Biochemist: The target is a TPM domain-containing protein with this sequence: MADRAFGIAPALQRPIADITGTLGGFAQRRAANVIEKVERRFPQLSIAAVLMEVPAQAPLVAYAFWLFNRGSLSSAVAKGGENRLVMLLIDSNSDRAIAMVGYGLEPFMQERHLQSCLQAAEQPLRRRRYAQAIESFARELDRQLVELCRLVPKQFGLVDEALWLNAGAAGDGALGMAENRY

The starting design is a 64-residue minibinder: RIKYRRLIFLIVPKSDVDFDNLEELVDLAIEIFDDSSDDEGYTYNFLEYHDSDDYVTFYFERVR

The two are predicted to dock like this:
Amino acid sequence: MADRAFGIAPALQRPIADITGTLGGFAQRRAANVIEKVERRFPQLSIAAVLMEVPAQAPLVAYAFWLFNRGSLSSAVAKGGENRLVMLLIDSNSDRAIAMVGYGLEPFMQERHLQSCLQAAEQPLRRRRYAQAIESFARELDRQLVELCRLVPKQFGLVDEALWLNAGAAGDGALGMAENRY
Amino acid sequence: RIKYRRLIFLIVPKSDVDFDNLEELVDLAIEIFDDSSDDEGYTYNFLEYHDSDDYVTFYFERVR
């Protein structure tokens, strides 16, 4: 069973699981609001950010892989019966971040999209601003998904007029009112 | 959708990757998952990695 040094995976919650308990309430709420906005804009995906001290005996790659594939996050976010999770893992011991994408998103998401998100989080991470790193990751993810929706709308399977208009409405209330007249 | 591939990818800063021990790292990750998993009949195979300027992306597939 779980006699490995990893133990039993912590009970994780979306959108942010601060296992360290060190995030400020305002900063955590702001970052969570960005994640929730992305999920409203793109309801077929789920985003989880995990901030923790990764065990020293566990290479970060191995720990992130193990954590992502435990059932608790997948079962909590199954949309359409597939794993459609984007997980950001921040190790507060090394101030480094890893992103994982579930198999339900593989037709839509490519490595370059997630690399851009990690790049957006690099400066906050260097300053140990973990909530800001989560926020920057999520804002860049939103930007990447909007660009994907405009370039290859059929690949999302949920890209219809209403979903696309909701993505625009998040940035413009007047646009939302115009969509409601249609 | 991809019922039998079930591809997962993991993106790691290149500075966190020891390329001299890459195969051992991915084998360890899968072994740790299998050793600690209650998942019925599933494991993961490592497929490949892609090396970019700042990141390495690891690709796994879920198998029975």

How does it sit on the target?

Structural biologist: Every structure and outcome here is computed, and none is confirmed by experiment. The binder's first strand pairs with the target through backbone hydrogen bonds, from binder L7, F9 and I11 to target Y103, V101 and A99. Its helix lies against the target helix bearing V61, F65 and W66, while its other strands reach target residues including N69, E111 and Q115.

Biochemist: What does the binder mutation L25I do?

Structural biologist: Predicted affinity rises, and I25 is carried forward. Both leucine and isoleucine at this helix position rest against the target's P59 and V61. The branched shape of isoleucine may fit that nonpolar patch better, but the contacts alone don't explain the gain.

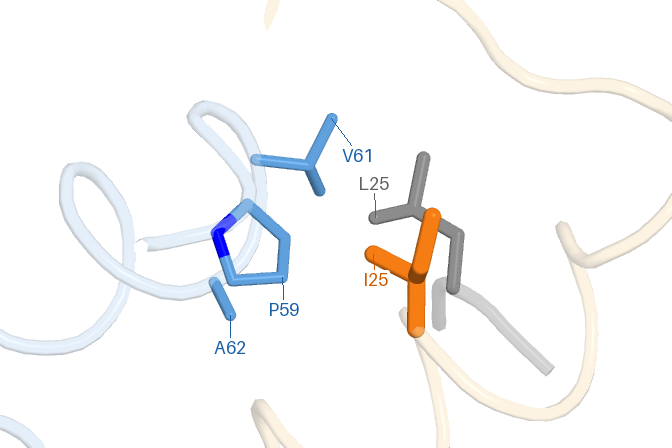
L25I beside target P59, V61 and A62, with the old side chain gray, the new one orange and target residues blue. Each close-up shows one of several predicted models, with close polar atoms joined by dashes; the description keeps to bonds found in a majority of the models.

Biochemist: And F60H, in the third strand?

Structural biologist: Predicted affinity falls against the best design so far, so F60 stays. It packs against the target's F65, whereas the mutant cannot be placed reliably. The smaller, more polar histidine is probably a poorer partner for that aromatic ring.

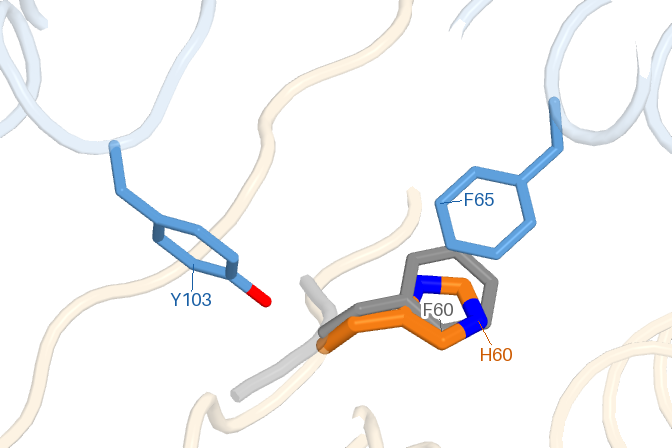
F60H with target F65 and Y103.

Biochemist: What about S52E, in a loop?

Structural biologist: There is a large fall in predicted affinity, and serine is retained. S52 only grazes the target's Q115, and the mutant has no dependable placement. The added negative charge might be repelled by the target's nearby E111.

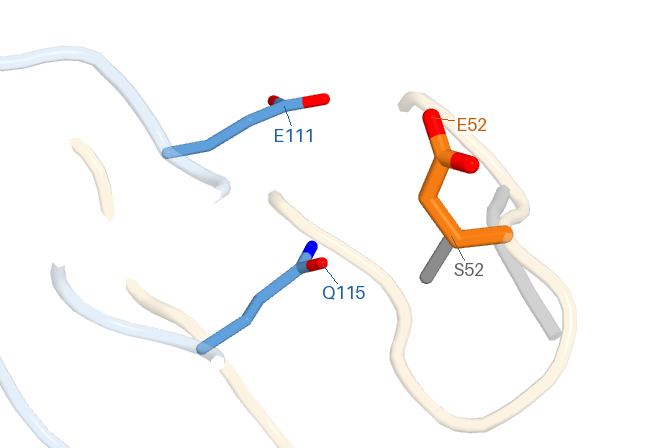
S52E with target E111 and Q115.

Biochemist: How does I11L fare?

Structural biologist: Predicted affinity falls, so it is dropped. Besides its backbone bond to target A99, I11 touches the target's E111, L114 and L118. The mutant's position is uncertain. Leucine lacks the branch at the beta carbon that favors strands, which may matter in this paired segment.

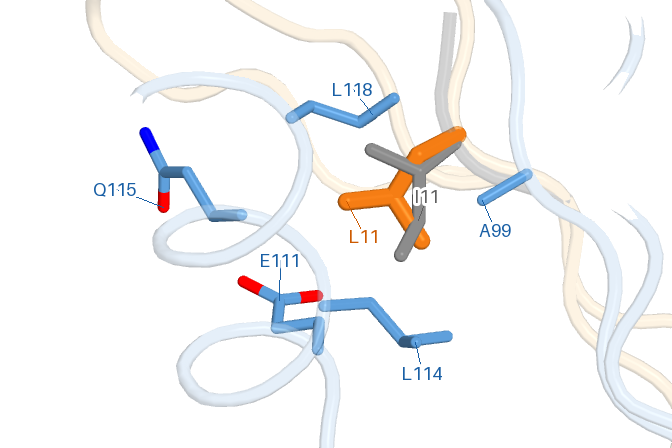
I11L with target A99, E111, L114, Q115 and L118.

Biochemist: What happens with R1Q/F33L/R62Y?

Structural biologist: Predicted affinity falls, and none of them is kept. Binder R1 has no lasting contact, F33 in the helix lies against target F65 and N69, and R62 in the third strand meets target Y103. The mutant has no clear docking arrangement. Losing the ring at 33 could loosen the packing, but that effect isn't isolated.

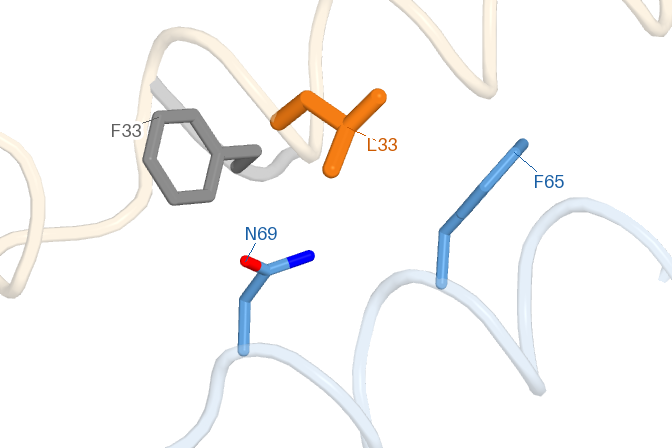
F33L with target F65 and N69.

Biochemist: And E31P?

Structural biologist: With proline, predicted affinity falls, so E31 remains. The glutamate makes no steady contact with the target, yet the mutant cannot be positioned with confidence. Proline lacks a backbone amide hydrogen and probably distorts the helix that presents the binder's I32 and F33.

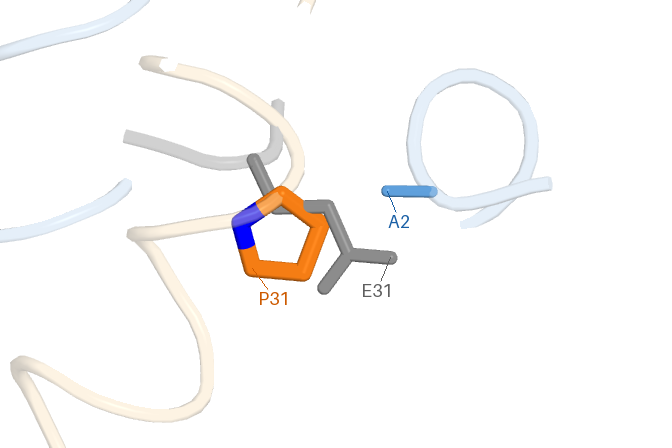
E31P laid onto the earlier design's pose, with target A2.

Biochemist: What does I2L/R5L/F9H/A29K give?

Structural biologist: A steep fall in predicted affinity, and the set is discarded. In the binder's opening loop, I2 touches target L158 and R5 brushes target E106. Binder F9 packs among target V101, E106, M109, Q110 and L114, and binder A29 sits against target A62 and F65. No trustworthy complex emerges for the mutant. Lysine may be too bulky between the two helices, though any of these mutations could contribute.

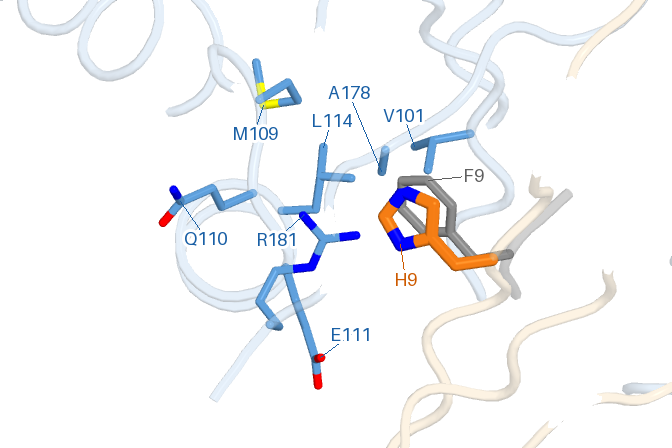
F9H with target V101, M109, Q110, E111, L114, A178 and R181.

Biochemist: What about F9K alone?

Structural biologist: Predicted affinity rises, making this the best design so far. Lysine keeps the backbone bond to target V101 and trades the ring's packing for a salt bridge with target E106 and a hydrogen bond to the backbone of target M109. A long, positive side chain seems to suit this acidic neighborhood. Elsewhere, binder L10, I11 and R62 gain interactions with target F65, A99 and Y103 respectively, while binder T57 loses its hydrogen bond to target Q115.

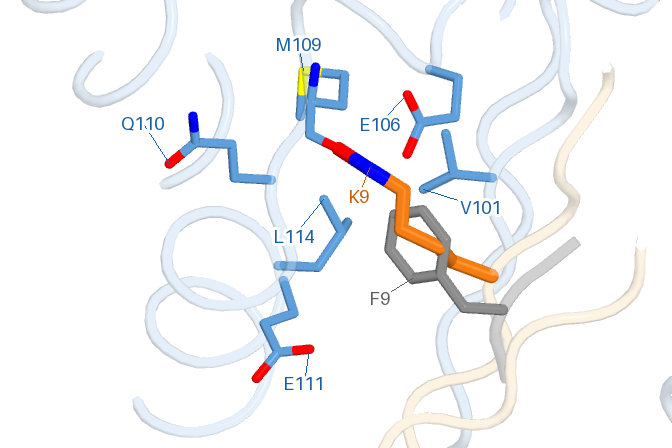
F9K with target V101, E106, M109, Q110, E111 and L114.

Biochemist: And next door, I8E?

Structural biologist: Predicted affinity falls sharply, so the mutant is set aside. I8 leans on the target's F68, and the glutamate version has no reliable placement. Putting a charge beside that ring may be costly, at least with the rest of the binder as it stands.

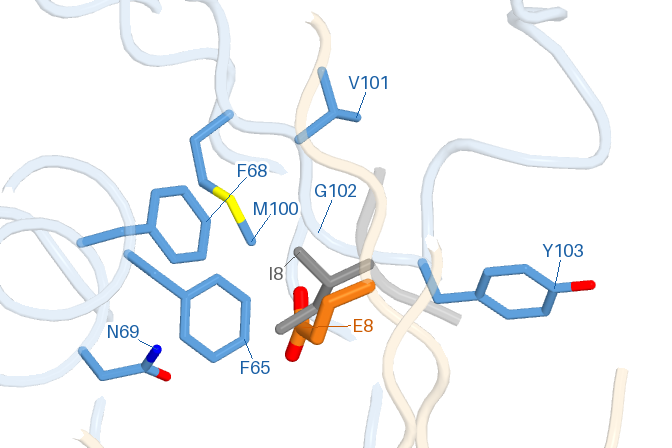
I8E with target F65, F68, N69, M100, V101, G102 and Y103.

Biochemist: How about L7I/L10Y/V12L, all in the first strand?

Structural biologist: Again predicted affinity falls a long way, and nothing carries forward. Binder L7 touches target E106, binder L10 nestles among target V61, F65 and M100, and binder V12 meets target I98. The mutant's contacts are unresolved. Larger side chains at 10 and 12 may overcrowd this hydrophobic patch, but neither is tested alone.

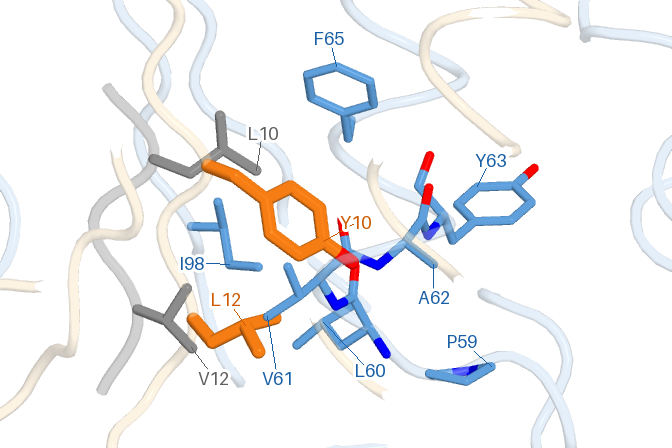
L10Y/V12L laid onto the earlier design's pose, with target P59, L60, V61, A62, Y63, F65 and I98.

Biochemist: What comes of L7F/I11V/D54K?

Structural biologist: Predicted affinity rises, and all three join the best design so far. F7 still touches target E106 and restores a backbone bond to target Y103 that L7 no longer makes. V11 keeps the backbone bond to target A99 and the packing with target L114 and L118, while exchanging packing on target A99 for Q115. Like isoleucine, valine is beta-branched, which fits the idea of a strand preference. In the loop, K54 gives up aspartate's faint contact with target Q119. Binder K9 also gains packing against target V101, E111 and L114, though binder I25 and Y55 lose some. The credit belongs to the set.

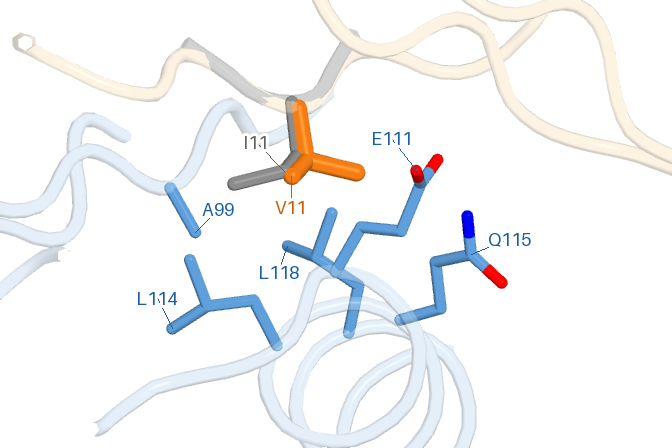
I11V with target A99, E111, L114, Q115 and L118.

Biochemist: And F7V/I8R/A29D/Y44S?

Structural biologist: Predicted affinity falls heavily, so these are rejected. Beforehand, binder F7 and I8 engage target Y103, E106 and F68, and binder A29 meets target A62 and F65. Y44, in the binder's second strand, packs against target F65 and N69 and hydrogen-bonds to the latter. The mutant finds no convincing position. Serine probably cannot span tyrosine's reach, and aspartate may bury a charge, but the causes can't be separated.

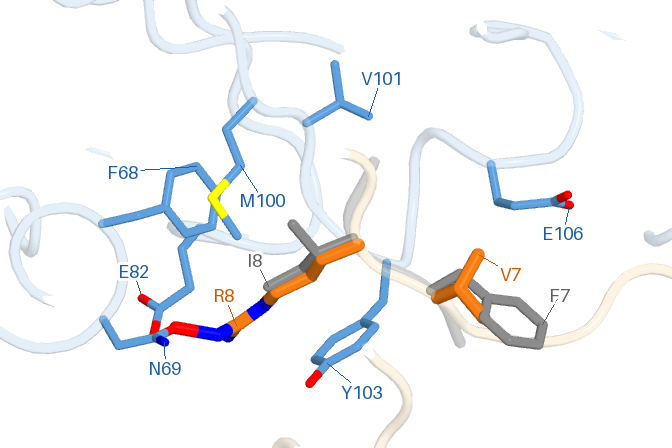
F7V/I8R with target F68, N69, E82, M100, V101, Y103 and E106.

Biochemist: What does P13F do at the end of the first strand?

Structural biologist: Predicted affinity holds about level, so proline stays. P13 just skims the target's A97, whereas phenylalanine reaches its L118 and E122. Binder I25 regains target V61, but binder K9 loses packing against target E106, E111 and L114. The gains and losses may cancel.

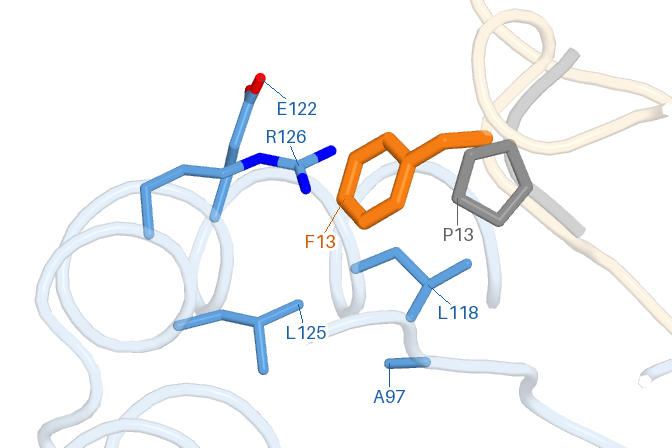
P13F with target A97, L118, E122, L125 and R126.

Biochemist: How does F7I/I8E/F33Y/Y55F turn out?

Structural biologist: Predicted affinity rises, and this becomes the best design so far. I7 stays against target E106 but loses the backbone bond to target Y103. E8 keeps target F68, adds target M100, G102 and Y103, and hydrogen-bonds to target N69. Y33 preserves the ring's packing against target F65 and N69. In the third strand, F55 stays on target Q115 and L118, and packs against target Q119 instead of bonding to its backbone. Here too, binder I25 regains target V61 and binder K9 sheds packing.

So I8E, very damaging alone in an earlier design, is accommodated here. Its new hydrogen bond may offset the cost of the charge, but the contacts don't show why the setting matters or which mutation drives the gain.

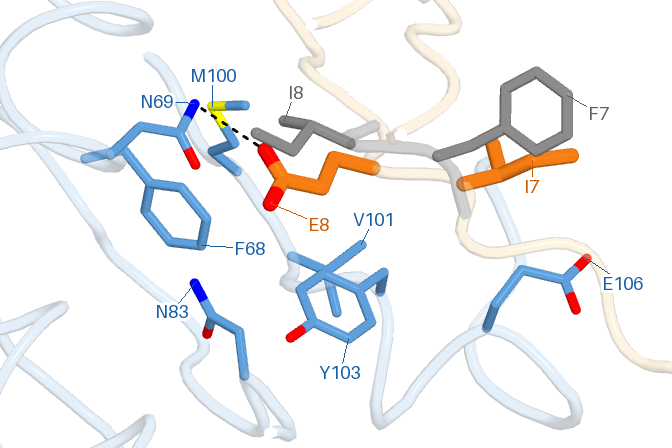
F7I/I8E with target F68, N69, N83, M100, V101, Y103 and E106.

Biochemist: What about P13F on this design?

Structural biologist: This time predicted affinity rises, and F13 is kept. The ring again replaces a glancing contact with target A97 by packing against target L118 and E122. Binder K9, S36 and K54 gain interactions with target Q110, R70 and Q119, while binder E8 and L10 lose target M100 and F65, respectively. The K9 packing lost with the earlier P13F is already absent, so the ring may now come at less cost.

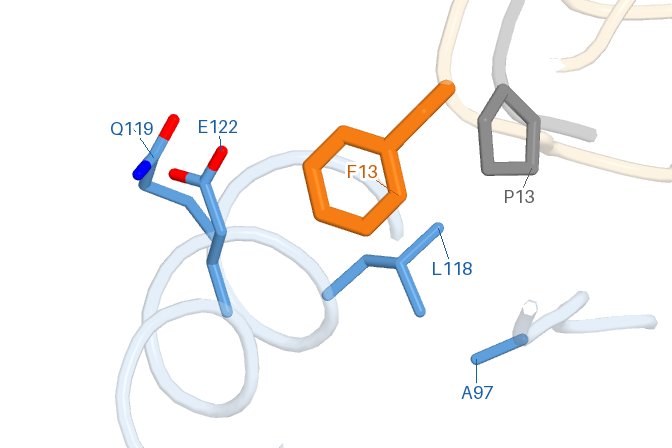
P13F with target A97, L118, Q119 and E122.

Biochemist: And R6K/S36D/S37F?

Structural biologist: Predicted affinity is essentially unchanged, and the set isn't adopted. In the first strand, K6 still touches target Y103 but lacks arginine's salt bridge to target E82. In the loop after the helix, D36 keeps the hydrogen bond to target W66 but sits near the like charge of target D3. Binder positions 33, 36 and 37 all lose interactions with target R70. The contacts don't explain why these losses cost so little.

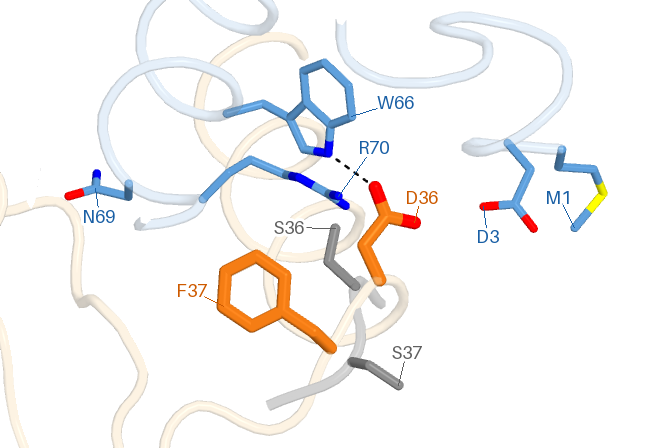
S36D/S37F with target M1, D3, W66, N69 and R70.

Biochemist: Which design is best overall?

Structural biologist: The one carrying L7I/I8E/F9K/I11V/P13F/L25I/F33Y/D54K/Y55F, whose predicted affinity is far above that of the start. Its sequence is: RIKYRRIEKLVVFKSDVDFDNLEEIVDLAIEIYDDSSDDEGYTYNFLEYHDSDKFVTFYFERVR

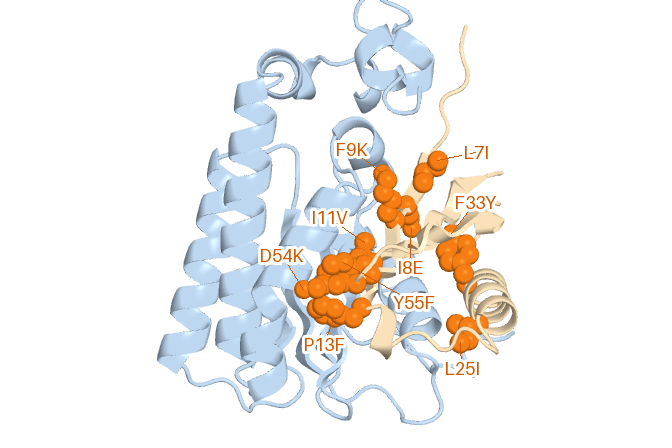
The whole final complex, with the target pale blue, the binder pale orange and side chains that differ from the start as orange spheres.

Biochemist: What does this target want from a binder?

Structural biologist: The predictions favor a strand paired with target V101 and A99 through binder positions 9 and 11. They favor lysine at 9, near the target's glutamates, and beta-branched valine or isoleucine at 11. Binder L10 and V12 cover the hydrophobic patch around target I98. Phenylalanine at 13 can help and glutamate at 8 can fit, but both depend on the surrounding sequence.

Along the target surface from P59 to N69, the favored binder has isoleucine at 25, a small alanine at 29, and aromatic rings at 33, 44 and 60 gathered around target F65. Of those positions, only 25 and 60 are tested singly.

The predictions argue against proline within the binder's helix, glutamate at 52, histidine at 60 and leucine at 11. Less certainly, they also disfavor a charge at 29 and extra bulk at 10 and 12.